User: The target is the bacillithiol system redox-active protein YtxJ: MSFFKNIFSGSENQNDSSSKMDWNNLTDLGQLNEIMTLSNEKPVAIFKHSTRCSVSRMALKQFENEFDSSDKVTPYFLDLIAYREVSNEIANRFGVQHQSPQLLLIKDGKAIYNASHSDIDATVLKTKV

The starting design is a 63-residue minibinder: SEEFVRESLKKFAEALKFYAENGLLERYGLYYGFFLLLVEQGMYEQARRQFEKFMRKYRALRQ

Co-folded model of the target and the binder:
Amino acid sequence: MSFFKNIFSGSENQNDSSSKMDWNNLTDLGQLNEIMTLSNEKPVAIFKHSTRCSVSRMALKQFENEFDSSDKVTPYFLDLIAYREVSNEIANRFGVQHQSPQLLLIKDGKAIYNASHSDIDATVLKTKV
Amino acid sequence: SEEFVRESLKKFAEALKFYAENGLLERYGLYYGFFLLLVEQGMYEQARRQFEKFMRKYRALRQ
């Protein structure tokens, strides 16, 4: 157990310091309008991350390790602590109850799928696109 | 529950050994770390789903 804990502790402590994914940062309300329009041609995934939450850090790391669908879905990253207004508008606009962390899949201007916490799974996302 | 956690840890140990022997630990070991965090946070339903996901991936890779 200590061998595995050491490996995981290191990953947890180093979580998301240098992402290998080409994230589009979601930082303002105007970008939500752009996302809705873009989603008519290529689905958009929004990952809502809490920088203050260990569950969110682990979910993000797990998602990044498995995500390989950038040719089929455009990934957006939201720091929901820094951009609460955007996070609130996502819940209102797409009619999805806020969770932290939360992944939303947007297609044709609608949230067609969402998952939260440990249910966030890039391989499941791949099956929806 | 403590019984669920203990039984899950036994099955994790088997799978993590397989992952270590096949160079997959860095990729798949995070599922175990996430499971432990969920248990620590009292999120037992999420922990159960995380364990089930881990075991499904493990079984698929063994085939």
């Amino acid at each position: 157990m200590s061998f595995f804990k050491n490996i995981f502790s290191g990953s947890e402590n180093q979580n998301d310091s240098s992402s290998k994914m080409d994230w589009n940062n979601l930082t303002d309300l105007g970008q939500l309008n752009e996302i809705m329009t873009l989603s008519n041609e290529k689905p958009v995934a929004i990952f809502k991350h809490s920088t203050r939450c260990s569950v969110s850090r682990m979910a993000l790391k797990q998602f990044e390790n498995e995500f390989d669908s950038s040719d089929k879905v455009t990934p957006y990253f939201l720091d929901l602590i820094a951009y609460r207004e955007v996070s609130n508008e996502i819940a209102n606009r797409f009619g999805v109850q806020h969770q932290s962390p939360q992944l939303l899949l947007i297609k044709d201007g609608k949230a067609i799928y969402n998952a939260s916490h440990s249910d966030i799974d890039a391989t499941v996302l791949k099956t929806k696109v | 529950s403590e019984e669920f956690v203990r039984e899950s840890l036994k099955k994790f140990a088997e799978a993590l050994k397989f992952y270590a022997e096949n160079g997959l630990l860095e990729r798949y070991g995070l599922y175990y770390g996430f499971f432990l965090l969920l248990v620590e946070q009292g999120m037992y339903e999420q922990a159960r789903r995380q364990f089930e996901k881990f075991m499904r991936k493990y079984r698929a890779l063994r085939q």

Where does it sit?

Reply: Its second helix lies against target Val55, Met58 and Ala59, while its third meets a polar patch including target Gln62, Glu66, Ser118, Asp119 and Asp121. All structures here, and the binding verdicts drawn from them, are computed rather than measured.

User: The first round changes binder Glu26 to Pro and Gln50 to Ile. Glu26 has no stable target partner; Gln50 hydrogen-bonds to target Gln62 and touches Ser118. How does the variant fare?

Reply: It is predicted to fare far worse, so the starting design remains the current lead. No reliable binding arrangement emerges. Proline may disturb the helix and isoleucine cannot keep the hydrogen bond, but this round cannot separate the two.

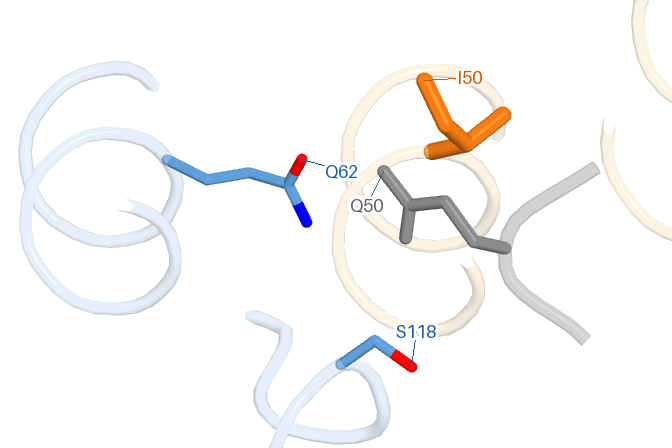
Gln50 to Ile, overlaid on the earlier pose near target Gln62 and Ser118, with the old side chain gray, the new orange and target residues blue. In every panel, a dashed line is a polar contact in that particular model; the text counts only contacts that most of the models share.

User: Binder Lys53 forms a salt bridge with target Asp121 and hydrogen-bonds to the Ser118 backbone. True or false: Lys53 to Leu would cost some binding.

Reply: True, predicted binding drops. Leucine still rests against target Asp121 but makes neither polar link, suggesting that lysine's charged tip matters here.

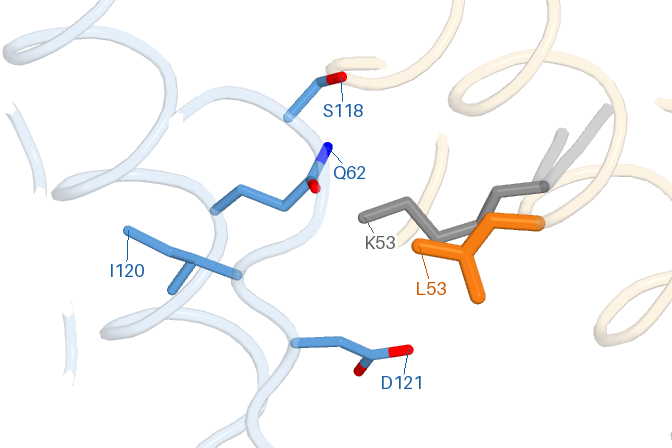
Lys53 to Leu, with target Gln62, Ser118, Ile120 and Asp121.

User: Binder Tyr31 touches target Gln62 and hydrogen-bonds to Glu66, while binder Gly33 grazes target Met58. Do Tyr31 to Ala and Gly33 to Ile make the binder stickier?

Reply: Yes, stickier in the prediction, and both join the current lead. Ala31 only brushes target Gln62, but Ile33 nestles against target Phe4, Phe8 and Met58. Binder Glu26 and Arg27 also gain polar links. Added hydrophobic burial plausibly helps, though neither mutation can be credited alone.

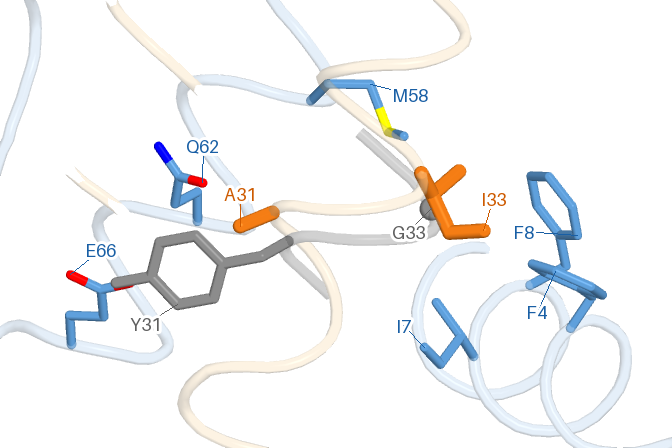
Tyr31 to Ala and Gly33 to Ile, with target Phe4, Phe8, Met58, Gln62 and Glu66.

User: Binder Gln46 hydrogen-bonds through its backbone to target Ser118. Is Gln46 to Tyr an upgrade or a downgrade?

Reply: A predicted upgrade, and it is carried forward. Tyrosine keeps that bond and lies against target His117 and Asp119, so its ring probably covers loop surface that glutamine leaves unused.

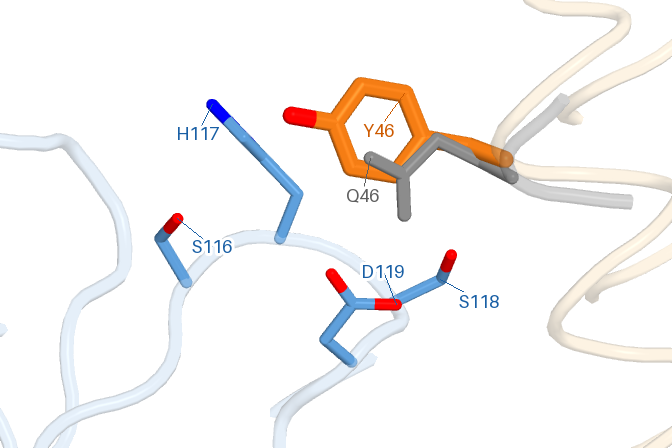
Gln46 to Tyr, beside target Ser116 through Asp119.

User: Binder Lys57 pairs with target Glu66 and Asp121 and touches Thr123. How does Lys57 to Arg compare with the current lead?

Reply: It is expected to fare about equally, so lysine stays. Arginine keeps both salt bridges and hydrogen-bonds to target Thr123. Either positive side chain seems to suit this acidic spot.

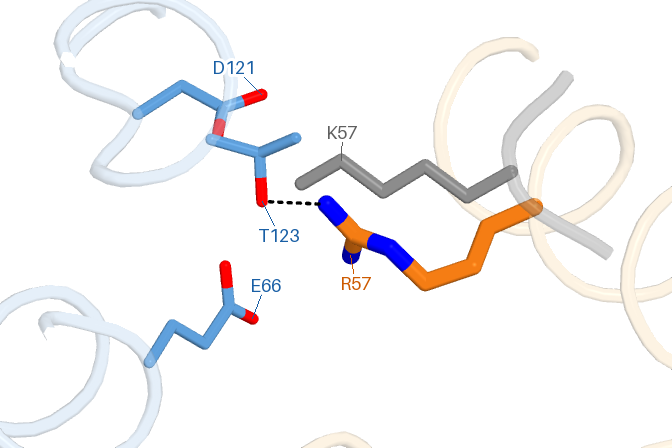
Lys57 to Arg, with target Glu66, Asp121 and Thr123.

User: Binder Phe34 contacts target Val55, Met58, Ala59, Gln62 and Ser118, and binder Arg49 pairs with target Asp119. True or false: Phe34 to Ala with Arg49 to Tyr would cost binding.

Reply: True, the predicted loss is large, and the binder cannot be placed with confidence. Removing a central ring and a salt bridge could each hurt; their shares are unknown.

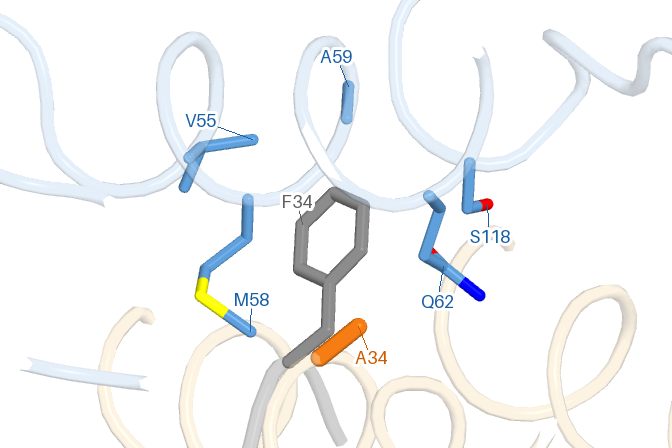
Phe34 to Ala, with target Val55, Met58, Ala59, Gln62 and Ser118.

User: Binder Tyr46 covers target His117 and Asp119, and binder Lys57 bridges target Glu66 and Asp121. Do Tyr46 to Trp and Lys57 to Ser make it stickier?

Reply: No, less sticky as modelled. The binder shifts, with Trp46 against target Val55, Pro101, His117 and Ser118, while Ser57 holds nothing steadily. The lost charge, the bulkier ring or both may be responsible.

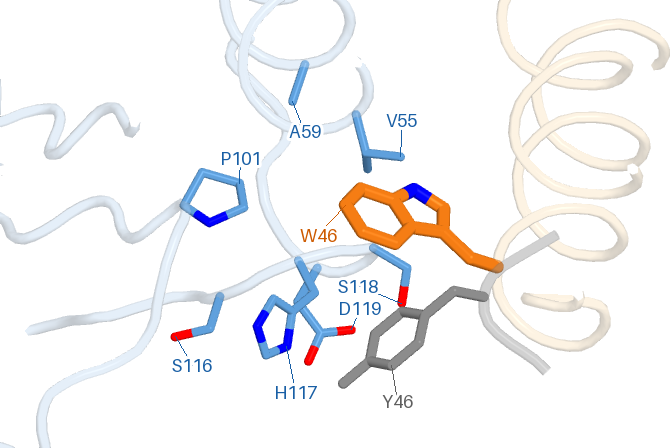
Tyr46 to Trp, with target Val55, Pro101, His117, Ser118 and Asp119.

User: Binder Leu25 just brushes target Ile7. Is Leu25 to Arg an upgrade or a downgrade?

Reply: A computed downgrade. Arginine finds no lasting partner, and binder Lys53 loses a hydrogen bond to the target Ile120 backbone. With so little direct contact, the cause is unclear.

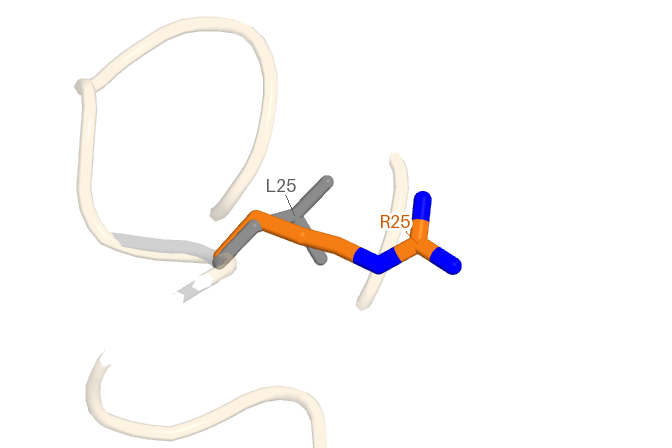
Leu25 to Arg, with the old binder overlaid on the new pose and no target residue near enough to draw.

User: Next come binder Leu25 to Phe and Glu26 to Phe. Leu25 skims target Ile7, and Glu26 makes a backbone hydrogen bond to target Asn65. How does the pair fare?

Reply: Far worse, by prediction. Phe25 makes no stable contact and Phe26 meets target Gln14, while binder Arg27 and Tyr28 lose contacts around target Glu66 and Asp68. The added rings may unseat this end of the helix.

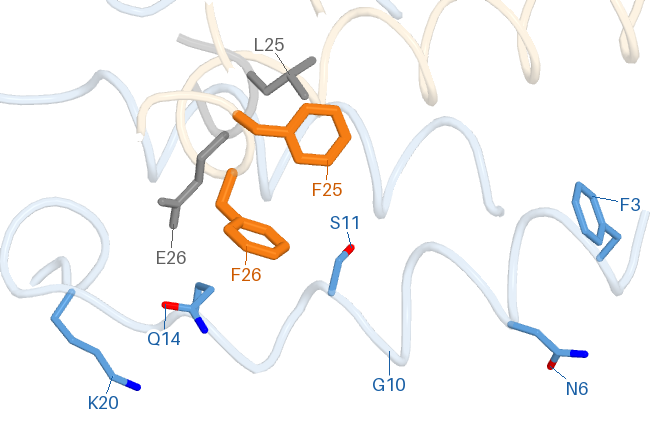
Leu25 to Phe and Glu26 to Phe, with target Phe3, Asn6, Gln14 and Lys20.

User: Binder Gln50 hydrogen-bonds to target Gln62. True or false: Gln50 to Ile alone would cost binding.

Reply: True, predicted binding falls sharply. Isoleucine touches target Ser118 but loses the hydrogen bond, and binder Arg27 and Tyr28 lose contacts too. The position appears to need a polar side chain.

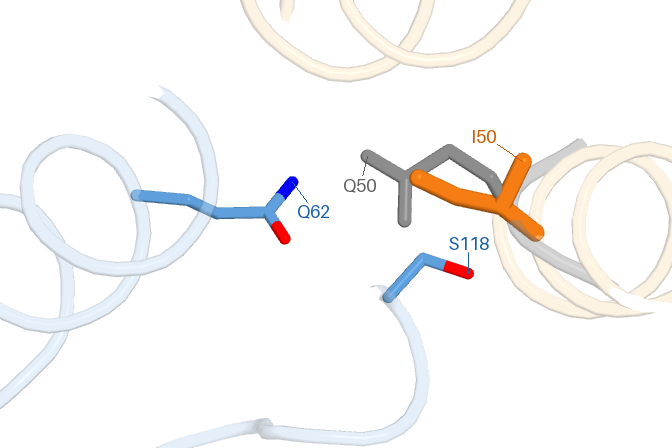
Gln50 to Ile, with target Gln62 and Ser118.

User: Binder Arg27 bonds to the target Glu66 backbone and pairs with Asp68; binder Tyr46 lies on the target His117 loop. Do Arg27 to Phe and Tyr46 to Glu make it stickier?

Reply: No, it is predicted to be far less sticky. Phe27 has no steady partner and Glu46 hardly reaches target Ser118. Two anchors seem to go at once, and target Asp119 may repel the glutamate.

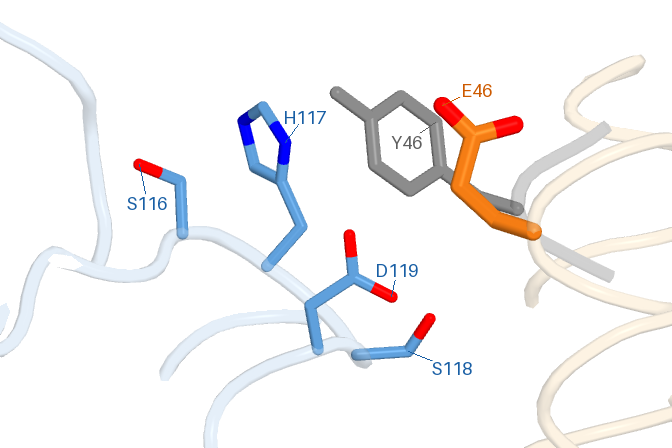
Tyr46 to Glu, beside target Ser116 through Asp119.

User: Binder Ile33 rests on target Phe4 and Met58. Is Ile33 to Val an upgrade or a downgrade?

Reply: Neither; the prediction is a sideways move, and isoleucine stays. Valine touches target Phe8 and Met58, so a smaller branched hydrophobe apparently suffices.

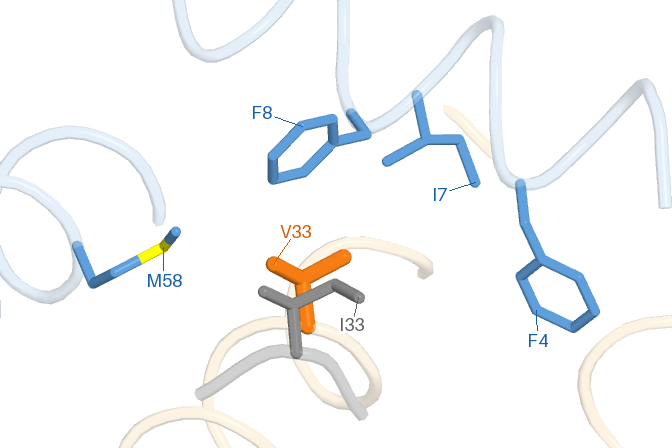
Ile33 to Val, with target Phe4, Ile7, Phe8 and Met58.

User: Binder Tyr28 leans on target Glu66. How does Tyr28 to Gln fare?

Reply: It fares worse in the prediction. Glutamine loses that contact, and binder Arg27 trades its polar links to target Glu66 and Asp68 for the Asn65 backbone. The ring may help position its neighbour.

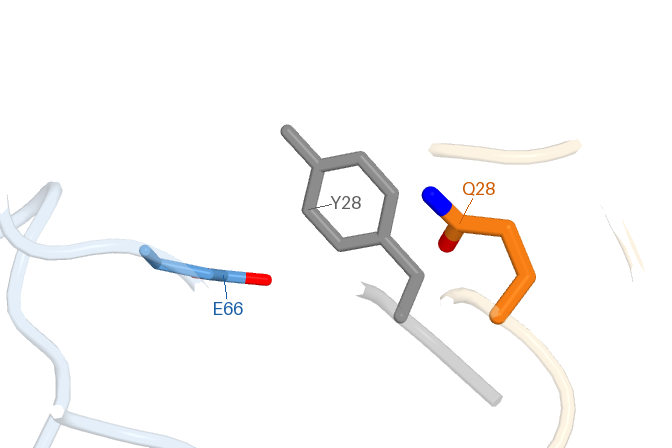
Tyr28 to Gln, with target Glu66.

User: Binder Leu16 has no regular target contact, while Leu38 touches target Val55 and Ser118. True or false: Leu16 to Trp with Leu38 to Asn would cost binding.

Reply: True, much predicted binding is lost, and no dependable pose appears. Asparagine may suit the greasy target Val55 poorly, or tryptophan may strain the binder's own fold.

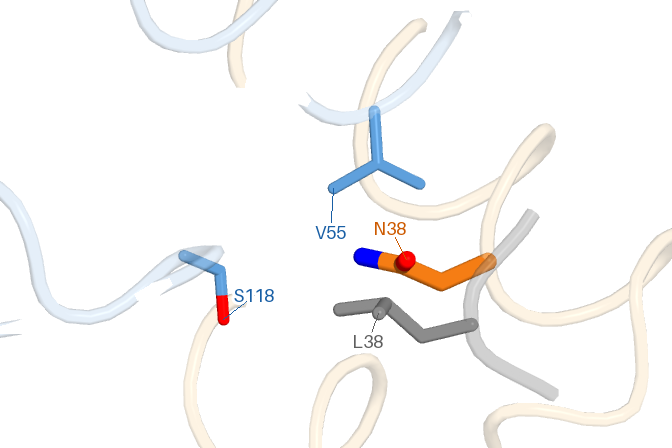
Leu38 to Asn, with target Val55 and Ser118.

User: Binder Ala31 grazes target Gln62, and binder Lys57 pairs with target Glu66 and Asp121. Do Ala31 to Ser and Lys57 to Ile make it stickier?

Reply: No, far less sticky as computed. Ser31 hydrogen-bonds to target Gln62, but Ile57 disengages and binder Lys53 loses its bonds to the target backbone. The missing charge is a likely cause, though it is not isolated.

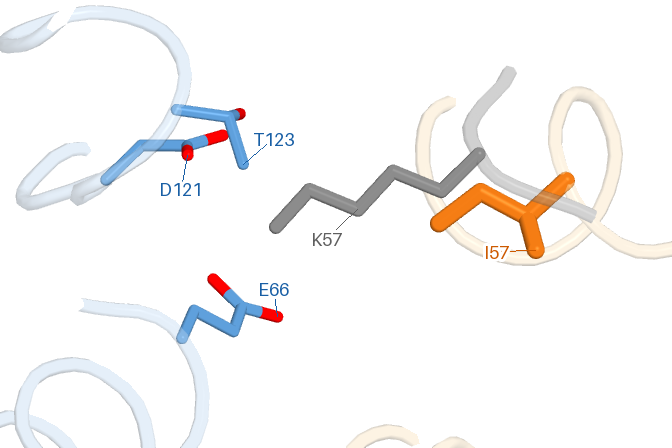
Lys57 to Ile, with target Glu66, Asp121 and Thr123.

User: Binder Arg27 holds target Glu66 and Asp68. Is Arg27 to Ile an upgrade or a downgrade?

Reply: A large predicted downgrade, leaving the binder's placement uncertain. Isoleucine lacks arginine's reach, charge and side-chain hydrogen bonding, which this polar edge probably rewards.

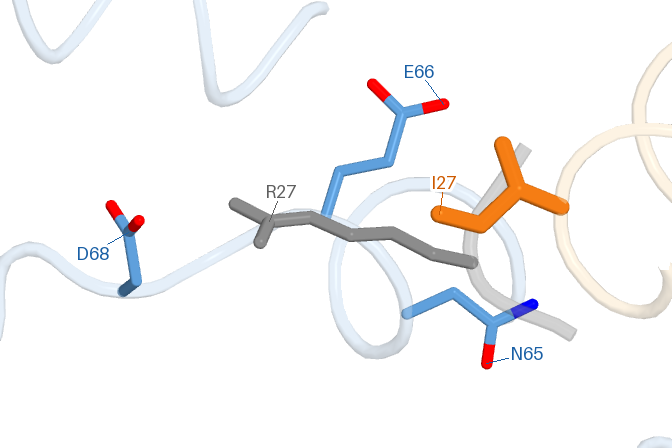
Arg27 to Ile, overlaid on the earlier pose near target Asn65, Glu66 and Asp68.

User: Binder Gln50 has its hydrogen bond to target Gln62. How does Gln50 to Glu fare?

Reply: About equally, by prediction, so glutamine stays. Glutamate keeps the bond and touches target Ser118. Set beside isoleucine, this suggests that hydrogen bonding matters more here than charge.

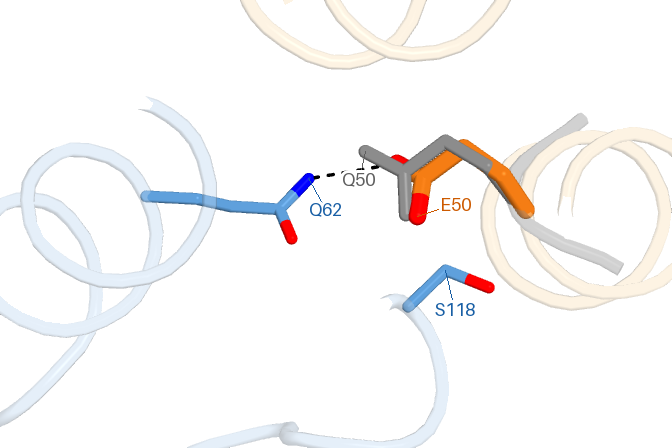
Gln50 to Glu, with target Gln62 and Ser118.

User: Binder Gln41 lightly touches target Ser54, and binder Lys57 bridges target Glu66 and Asp121. True or false: Gln41 to Trp with Lys57 to Glu would cost binding.

Reply: True, the computed loss is large, with no trustworthy pose. Glutamate between two target acids would probably be repelled, although tryptophan may contribute.

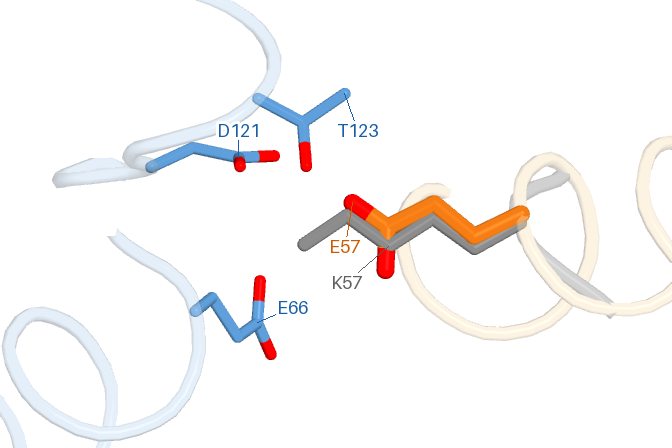
Lys57 to Glu, overlaid on the earlier pose near target Glu66, Asp121 and Thr123.

User: Binder Gly29 makes no lasting target contact. Does Gly29 to Ile make it stickier?

Reply: Yes, it is predicted to be stickier and becomes the current lead. Isoleucine meets target Ile7. Binder Arg27 swaps its polar links to target Glu66 and Asp68 for a hydrogen bond to Asn65, and binder Leu30 and Tyr46 gain contacts. A wider hydrophobic face probably helps, and replacing glycine may steady the helix.

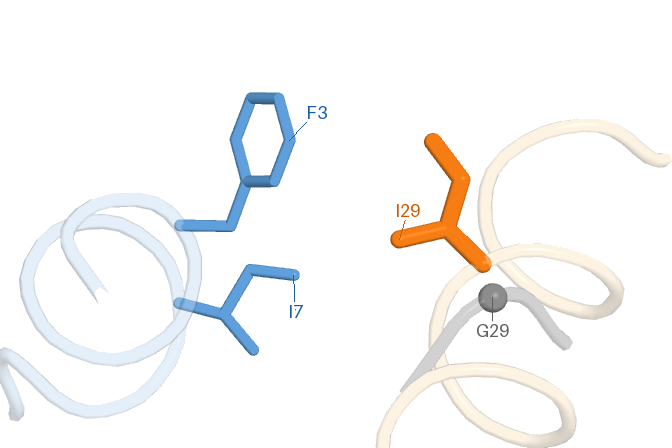
Gly29 to Ile, with target Phe3 and Ile7.

User: Which design is best overall?

Reply: The one carrying Gly29 to Ile, Tyr31 to Ala, Gly33 to Ile and Gln46 to Tyr. Its modelled interface is confident, and it is predicted to bind far better than the start.

Its sequence is: SEEFVRESLKKFAEALKFYAENGLLERYILAYIFFLLLVEQGMYEYARRQFEKFMRKYRALRQ

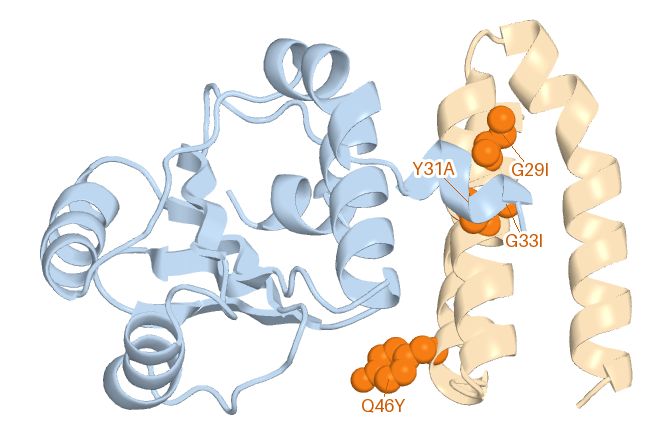
The final complex, with the target pale blue, the binder pale orange and side chains that differ from the start as orange spheres.

User: What does this target want from a binder?

Reply: The predictions favor a hydrophobic second helix, with binder Phe34, Leu37 and Leu38 over the target's Val55 and Met58 patch, and branched side chains at binder positions 29 and 33 reaching target Ile7. They also favor tyrosine at binder position 46, against the target His117 loop.

Around that core, they favor polar groups: binder Arg27 near target Asn65 and Glu66, binder Lys53 at the target Ser118 and Ile120 backbone, and lysine or arginine at binder position 57 between target Glu66 and Asp121. Binder Arg49 pairs with target Asp119, though, like binder Phe34 and Leu38, it is never changed alone. Binder Leu25, Tyr28 and glutamine or glutamate at position 50 also seem worth keeping, despite lacking clear contacts in the final model.

The predictions argue against hydrophobic replacements at binder positions 27, 50 and 53. Less certainly, since the evidence comes from paired mutations, they disfavor shrinking binder Phe34, making position 38 polar, crowding positions 25 and 26 with rings, or losing the positive charge at 57.